Substitutions in a minibinder against a MarR family regulator

The binder covered a mostly helical surface on a DNA-binding MarR family transcriptional regulator from Actinomycetota. The site took in an acid-rich stretch near the target's C-terminus, along with a helix and loops from earlier in the chain.

Target sequence: MCSRTANLLGALGIALADAQTAELAASSGLAPTDAAALNAVGVAPGCSIGAVRIALGITHPGTVRTVDRLAAAGLVERRAGVDGRTVSLHLTAAGEEVWQRQADARIAWLERTIGRLAPAERADVERVVSAILAAVTGDEESAEHICRLCDEYRCPQDRCPVTLAIGTSG

Starting binder, 83 residues: MKEKVEEAETKFYVLKRAFFRLKLWYETQPKKSEEIDRKIEENDELEKEIVRMLKEGNYDPLELIEKVEEFERRKEEIEELLQ

Co-folded model of the target and the binder:
Amino acid sequence: MCSRTANLLGALGIALADAQTAELAASSGLAPTDAAALNAVGVAPGCSIGAVRIALGITHPGTVRTVDRLAAAGLVERRAGVDGRTVSLHLTAAGEEVWQRQADARIAWLERTIGRLAPAERADVERVVSAILAAVTGDEESAEHICRLCDEYRCPQDRCPVTLAIGTSG
Amino acid sequence: MKEKVEEAETKFYVLKRAFFRLKLWYETQPKKSEEIDRKIEENDELEKEIVRMLKEGNYDPLELIEKVEEFERRKEEIEELLQ
Repeated sequence: MCSRTANLLGALGIALADAQTAELAASSGLAPTDAAALNAVGVAPGCSIGAVRIALGITHPGTVRTVDRLAAAGLVERRAGVDGRTVSLHLTAAGEEVWQRQADARIAWLERTIGRLAPAERADVERVVSAILAAVTGDEESAEHICRLCDEYRCPQDRCPVTLAIGTSG
Repeated sequence: MKEKVEEAETKFYVLKRAFFRLKLWYETQPKKSEEIDRKIEENDELEKEIVRMLKEGNYDPLELIEKVEEFERRKEEIEELLQ
């Protein structure tokens, strides 16, 4: 194994995570957990708190607090299920606006960053990044967590290295 | 035939993730029913069968294609019942 390559990959991961945190803060005012919860509801209107928990990868009480913050900010609303024990989550109009803004800002930053590369280099990045994503993807829950900030319109499921890797690296 | 098998495999993984999301969505629906529960369970078993076929790698290509199409039809039927 090439230790230098592994070390560089780790540094890139940190740099990209920090940059996305900054872009989310600047565009939406949301911390990464709140932004991911907003995205989870946006991509799956009517989802449960359990679905949000899977995307966030945190505890149920932590998820409830995150949803409470988004509701208090007017971005998410709760609707009660018929049985009274389930909660259905939906974006408000303000929530949809914030959701779109954060997705656009995140993607714009990433596009500018890879835009410094020549076209052949961008193709190499896509190929290598896809392979690494496939290698780290586990089951469906792992996939929901990895993709918690993803813009699914720009990455259709039939070409998504995460979706196509689900259950294959077991 | 190789292209058709590869297309079916890709389609299966897309459907597998979509079916997982459908089951999570069903958790929040006001209409829970034994009929839908049974259909989900049956499609879970078909999913496991397809996973087994793909992992073993020694399968009839037409059988894989047909099972993936059936998996899709069953998922769609569940979706229609939930509307």

All structures and effects on binding here were computed, with each outcome judged from a predicted interface, and none was measured.

The binder's first helix made most of the starting contacts. Its T10, Y13 and V14 lay against the target between Q157 and T168, while its K16, R17 and R21 faced target E140, E144 and E152.

The first candidate, E7K+Y13F, was predicted to bind better than the start. Binder Y13 had rested against target L164 and T168, whereas F13, lacking the hydroxyl, met T163, L164 and G167. Position 7 made no steady contact either way, so Y13F seemed the likelier cause, though it was not isolated. This became the best design so far.

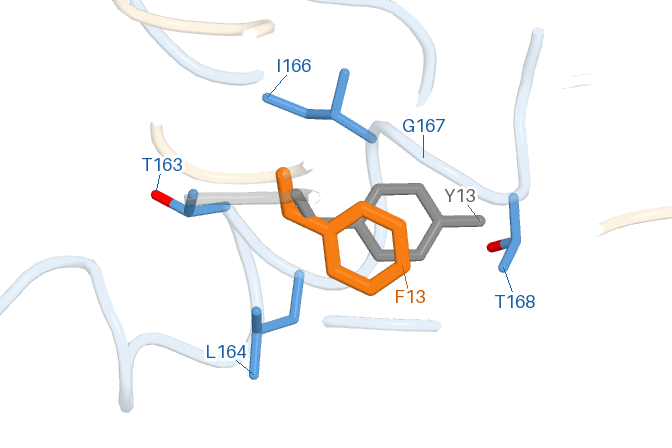
Binder Y13F near target T163, L164, G167 and T168, with the old side chain gray, the new one orange and target residues blue. Dashes in these pictures mark polar contacts in a single prediction; only those that persist from model to model count as bonds in the text.

When T10V+F13Y+R17Q+V51L was applied to that design, computed binding went down sharply. Binder R17 had formed a salt bridge with target E144 and hydrogen bonds to T163 and the A143 backbone. The shorter, neutral glutamine managed only a hydrogen bond to E144 and packing against I166. That loss probably mattered, as perhaps did the returning tyrosine, while binder V10 and L51 kept their predecessors' contacts. The set was dropped.

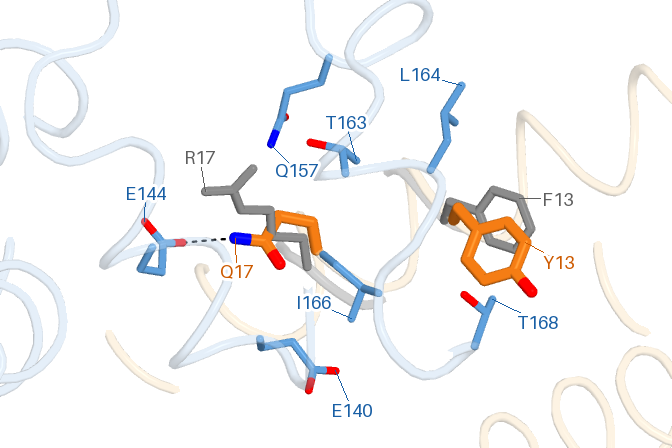
Binder R17Q and F13Y near target E144, T163, L164 and I166.

For F13A, the predicted verdict was improvement. Alanine still reached target T163 and L164, and binder F12 took over the contact with G167. Binder K16 gave up packing against target I166 but gained hydrogen bonds to the backbone of I166 and S169. Removing the ring apparently let this target segment settle closer. The substitution was carried forward.

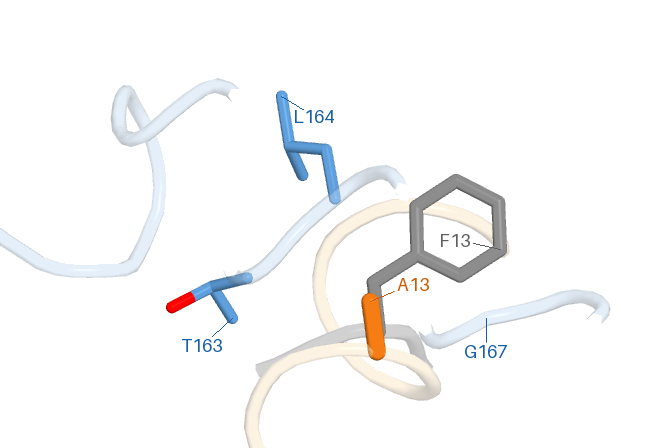
Binder F13A beside target T163, L164 and G167.

With T10I+N43L, the modelled association seemed to hold. Binder I10 lay against target D158 and L164 as threonine had, and position 43 stayed out of contact. Binder F12 lost its contact with target G167 at no evident cost. The best design so far was unchanged.

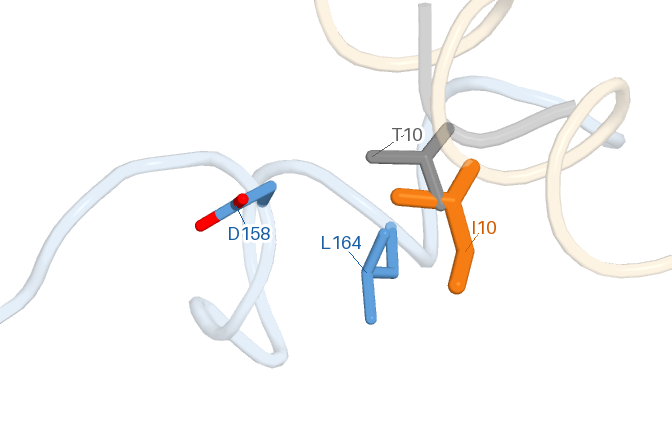
Binder T10I beside target D158 and L164.

The A13M+R17Q+L24R+L54D candidate was predicted to bind far worse and was discarded. It could not be placed reliably on the target, so its new contacts were unknown. It removed the R17 side chain, enlarged position 13, and put charges in place of binder L24, which had met target I54, and binder L54, which had grazed G167 and T168. Any of these could have contributed.

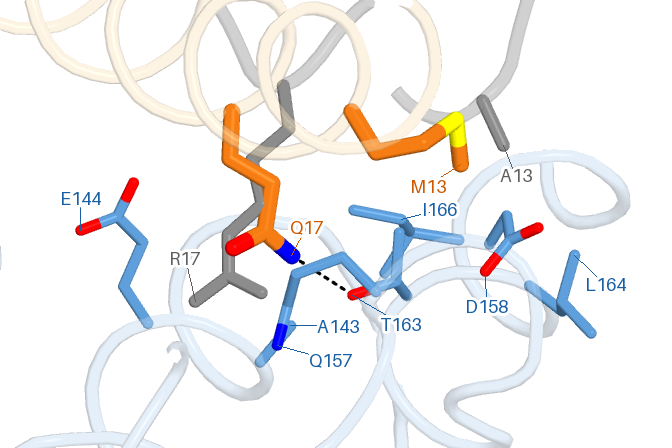
Binder R17Q and A13M with target A143, E144, T163 and L164.

When T10I was applied alone, computed binding stayed about flat. Both side chains are branched near the backbone and both met target D158 and L164, which suggested that the threonine hydroxyl added little. The candidate was not adopted.

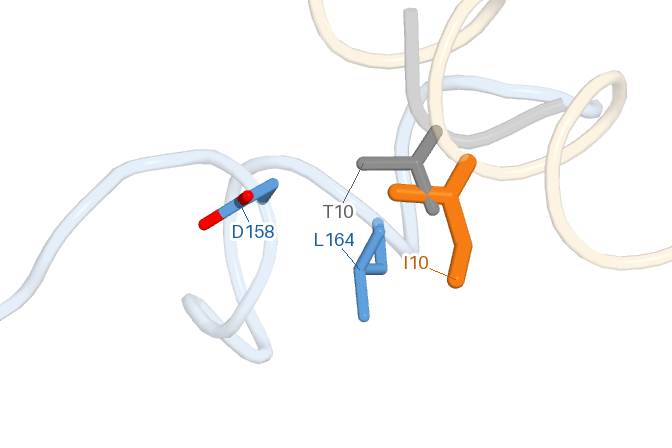
Binder T10I with target D158 and L164.

For E9K+T10I+T28G+E47S, the predicted verdict was improvement. Binder E47 had sat close to target E140, and serine removed that pairing of like charges. E9K made no steady contact but also left the binder less negative. Binder G28 gave up the threonine's slight contact with target S48 and G50, and I10 kept the usual partners. Since T10I alone had been neutral, reduced repulsion from the acidic site was a plausible, though unisolated, explanation. All four substitutions entered the best design so far.

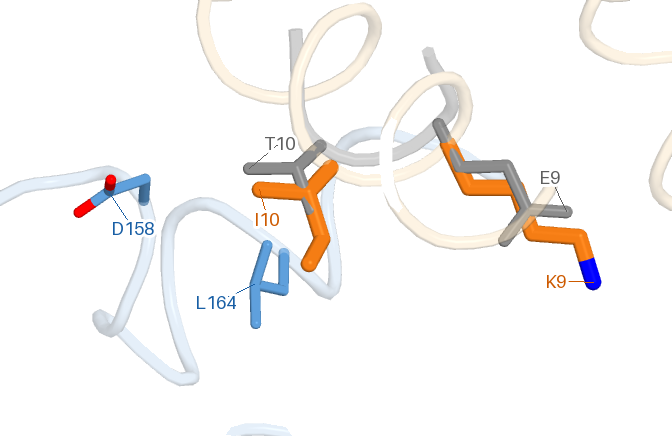
Binder T10I and E9K with target D158 and L164.

With I10V+F12L+R21K+K31R, the modelled association seemed to deteriorate. Binder R21 had made salt bridges to both target E144 and E152, but lysine, with its more compact charged group, bridged only to E152. Binder K16 also lost its bridge to target E140, and L12 only grazed G167. Little changed at binder positions 10 and 31, so the lost charge pairs were the likelier cause. The set was dropped.

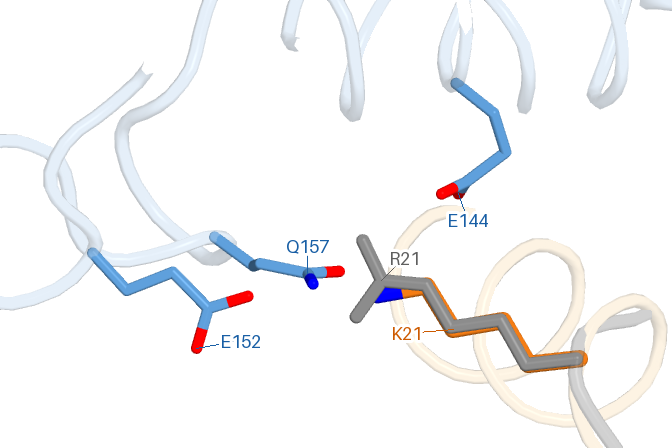
Binder R21K near target E144, E152 and Q157.

The R17N+K31R+L54F+K55E candidate was predicted to bind far worse and was set aside. Asparagine, presumably too short to replace arginine, kept only the contact with target I166. Binder E55 lost the lysine's hydrogen bond to the target G170 backbone, F54 met target T168 more loosely than leucine had, and R31 was out of contact. The loss at position 17 looked the most serious, but blame could not be apportioned.

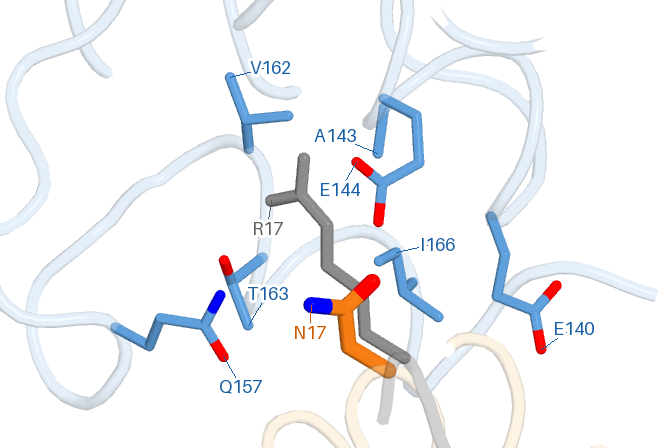
Binder R17N near target A143, E144, T163 and I166.

When F20N+P30Y was applied, computed binding went down. The ring of binder F20 had spread across target E140, E141 and E144, whereas asparagine reached only E140. Binder Y30 kept the proline's contact with target R85 and added hydrogen bonds to R85 and T86, which apparently did not make up for the lost cover. Neither substitution was kept.

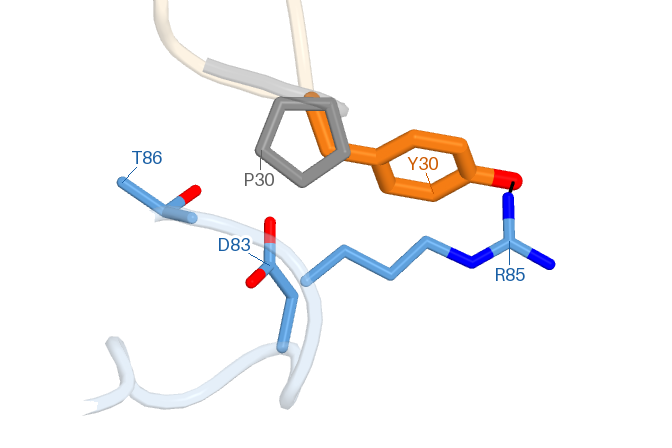
Binder P30Y beside target D83, R85 and T86.

For P30A+K55R+E76K+E77K, the predicted verdict was no real change. Binder A30 traded packing against target R85 for backbone hydrogen bonds to D83 and T86, and R55 bonded to the target backbone at T168 instead of G170. The new lysines on the binder's third helix made no steady contact, which hinted that positive charge away from the site was not enough to help. The best design so far stood.

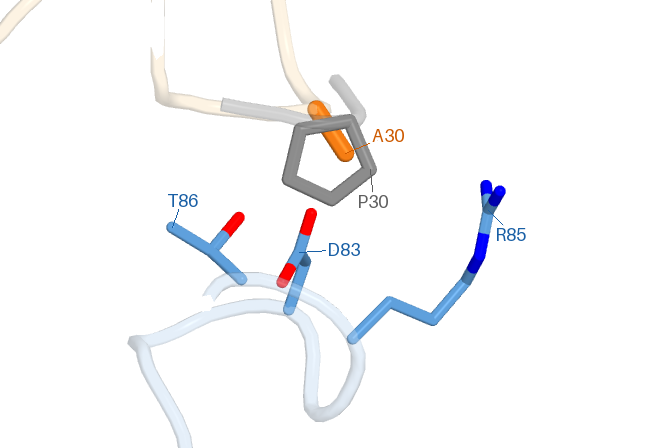
Binder P30A beside target D83, R85 and T86.

With F12L+F20Y+R21H+P30R, the modelled association seemed to deteriorate greatly. Binder Y20 kept the phenylalanine's contacts, but H21 replaced the arginine's salt bridges with a hydrogen bond to target E144. Binder R30 brought a positive charge close to target R85, L12 loosened against G167, and K16 lost its bridge to E140. These electrostatic losses probably added up, and the set was dropped.

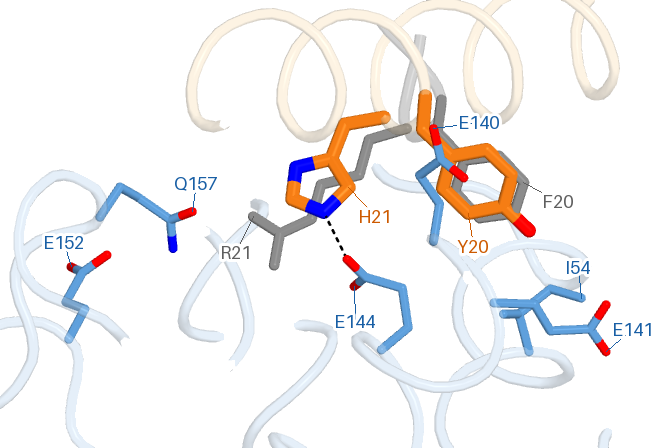
Binder F20Y and R21H near target E140, E141, E144 and E152.

The K16R+K55E candidate was predicted to bind far worse and was not kept. Binder R16 retained the salt bridge to target E140 and the bond to the I166 backbone, but lost the hydrogen bonds to S169. Binder E55 touched target G170 without bonding to it and added negative charge near the target's C-terminus. Both substitutions may have loosened the hold on that tail.

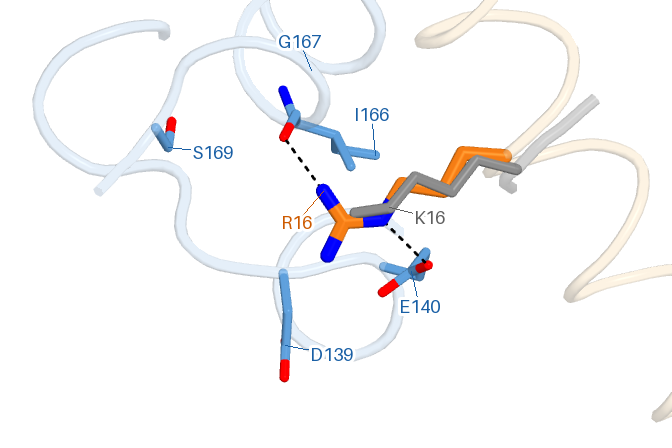
Binder K16R near target E140, I166 and S169.

When V14S+K16N+V51L+K55S was applied, computed binding went down steeply. Binder N16 offered only a hydrogen bond to target E140 in place of the lysine's salt bridge and bonds to the tail. Binder S14 merely brushed target Q157 and D158, where valine had packed, S55 lost contact, and L51 shifted from T168 to G167. Losing both lysines was a likely part of the cost. The set was discarded.

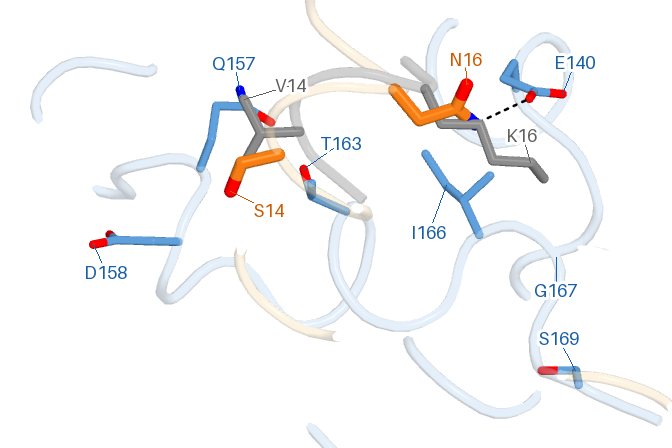
Binder K16N and V14S near target E140, Q157, D158 and S169.

For A13Y, the predicted verdict was severe impairment. Tyrosine met target L164 but no longer T163. Binder F12 lost target G167, and K16 lost hydrogen bonds to the I166 backbone and to S169. This largely reversed the gains of F13A, supporting the inference that bulk here held the target's tail away. Alanine stayed.

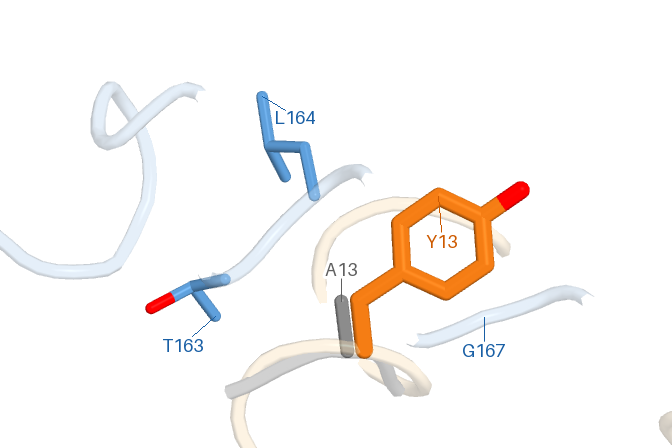
Binder A13Y beside target T163, L164 and G167.

With A13D+V14L+R17Q+P30D, the modelled association seemed to deteriorate badly. No dependable placement emerged, so new contacts could not explain the result. Removing binder R17 and putting an acid where A13 had fitted against target T163 and L164 were both plausible causes. The candidate was dropped.

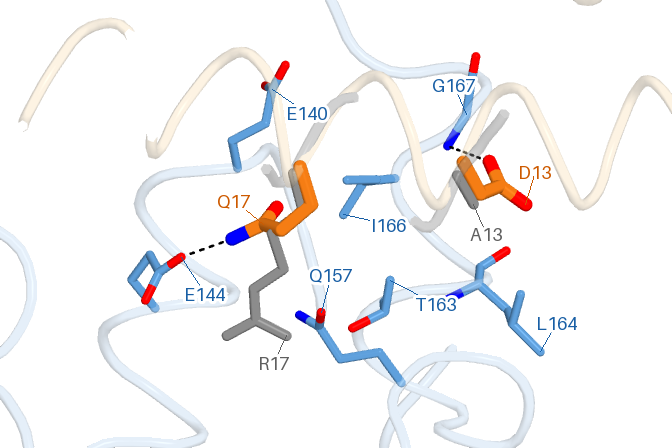
Binder R17Q and A13D with target E144, T163, L164 and I166.

The K31M candidate was predicted to bind about the same. Binder K31 had only brushed target D83, and methionine made no lasting contact, so this loop position appeared to contribute little. It was not carried forward.

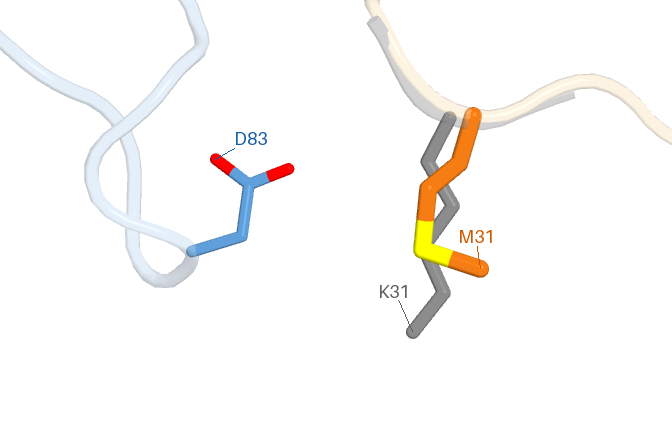
Binder K31M near target D83.

The overall best design was E7K+E9K+T10I+Y13A+T28G+E47S. It had a confidently modelled interface and was predicted to bind far better than the start.

Final binder: MKEKVEKAKIKFAVLKRAFFRLKLWYEGQPKKSEEIDRKIEENDELSKEIVRMLKEGNYDPLELIEKVEEFERRKEEIEELLQ

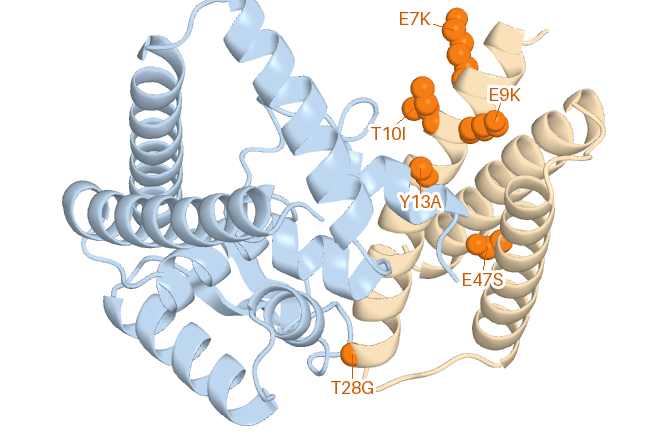
The whole final complex, with the target pale blue, the binder pale orange and the side chains that differ from the start as orange spheres.

The predictions favored a binder helix presenting long, positive side chains to the target's glutamates: K16 for E140 and the tail at I166 and S169, R17 for E144, A143 and T163, and R21 for E144 and E152. Every candidate that replaced one of these fared worse, even when the charge was kept, though always alongside other substitutions. The clearest isolated preference was for a small residue at binder position 13, where alanine outperformed both phenylalanine and tyrosine.

Around that core, the favored binder had nonpolar side chains at F12, V14, F20, L24, V51 and L54, and a positive hydrogen-bond donor at position 55. Position 10 accepted threonine or isoleucine, and position 31 lysine or methionine. The predictions argued against bulk at position 13 and, less directly, against acids at binder positions 47 and 55, a small polar residue at position 20, and positive charge beside target R85.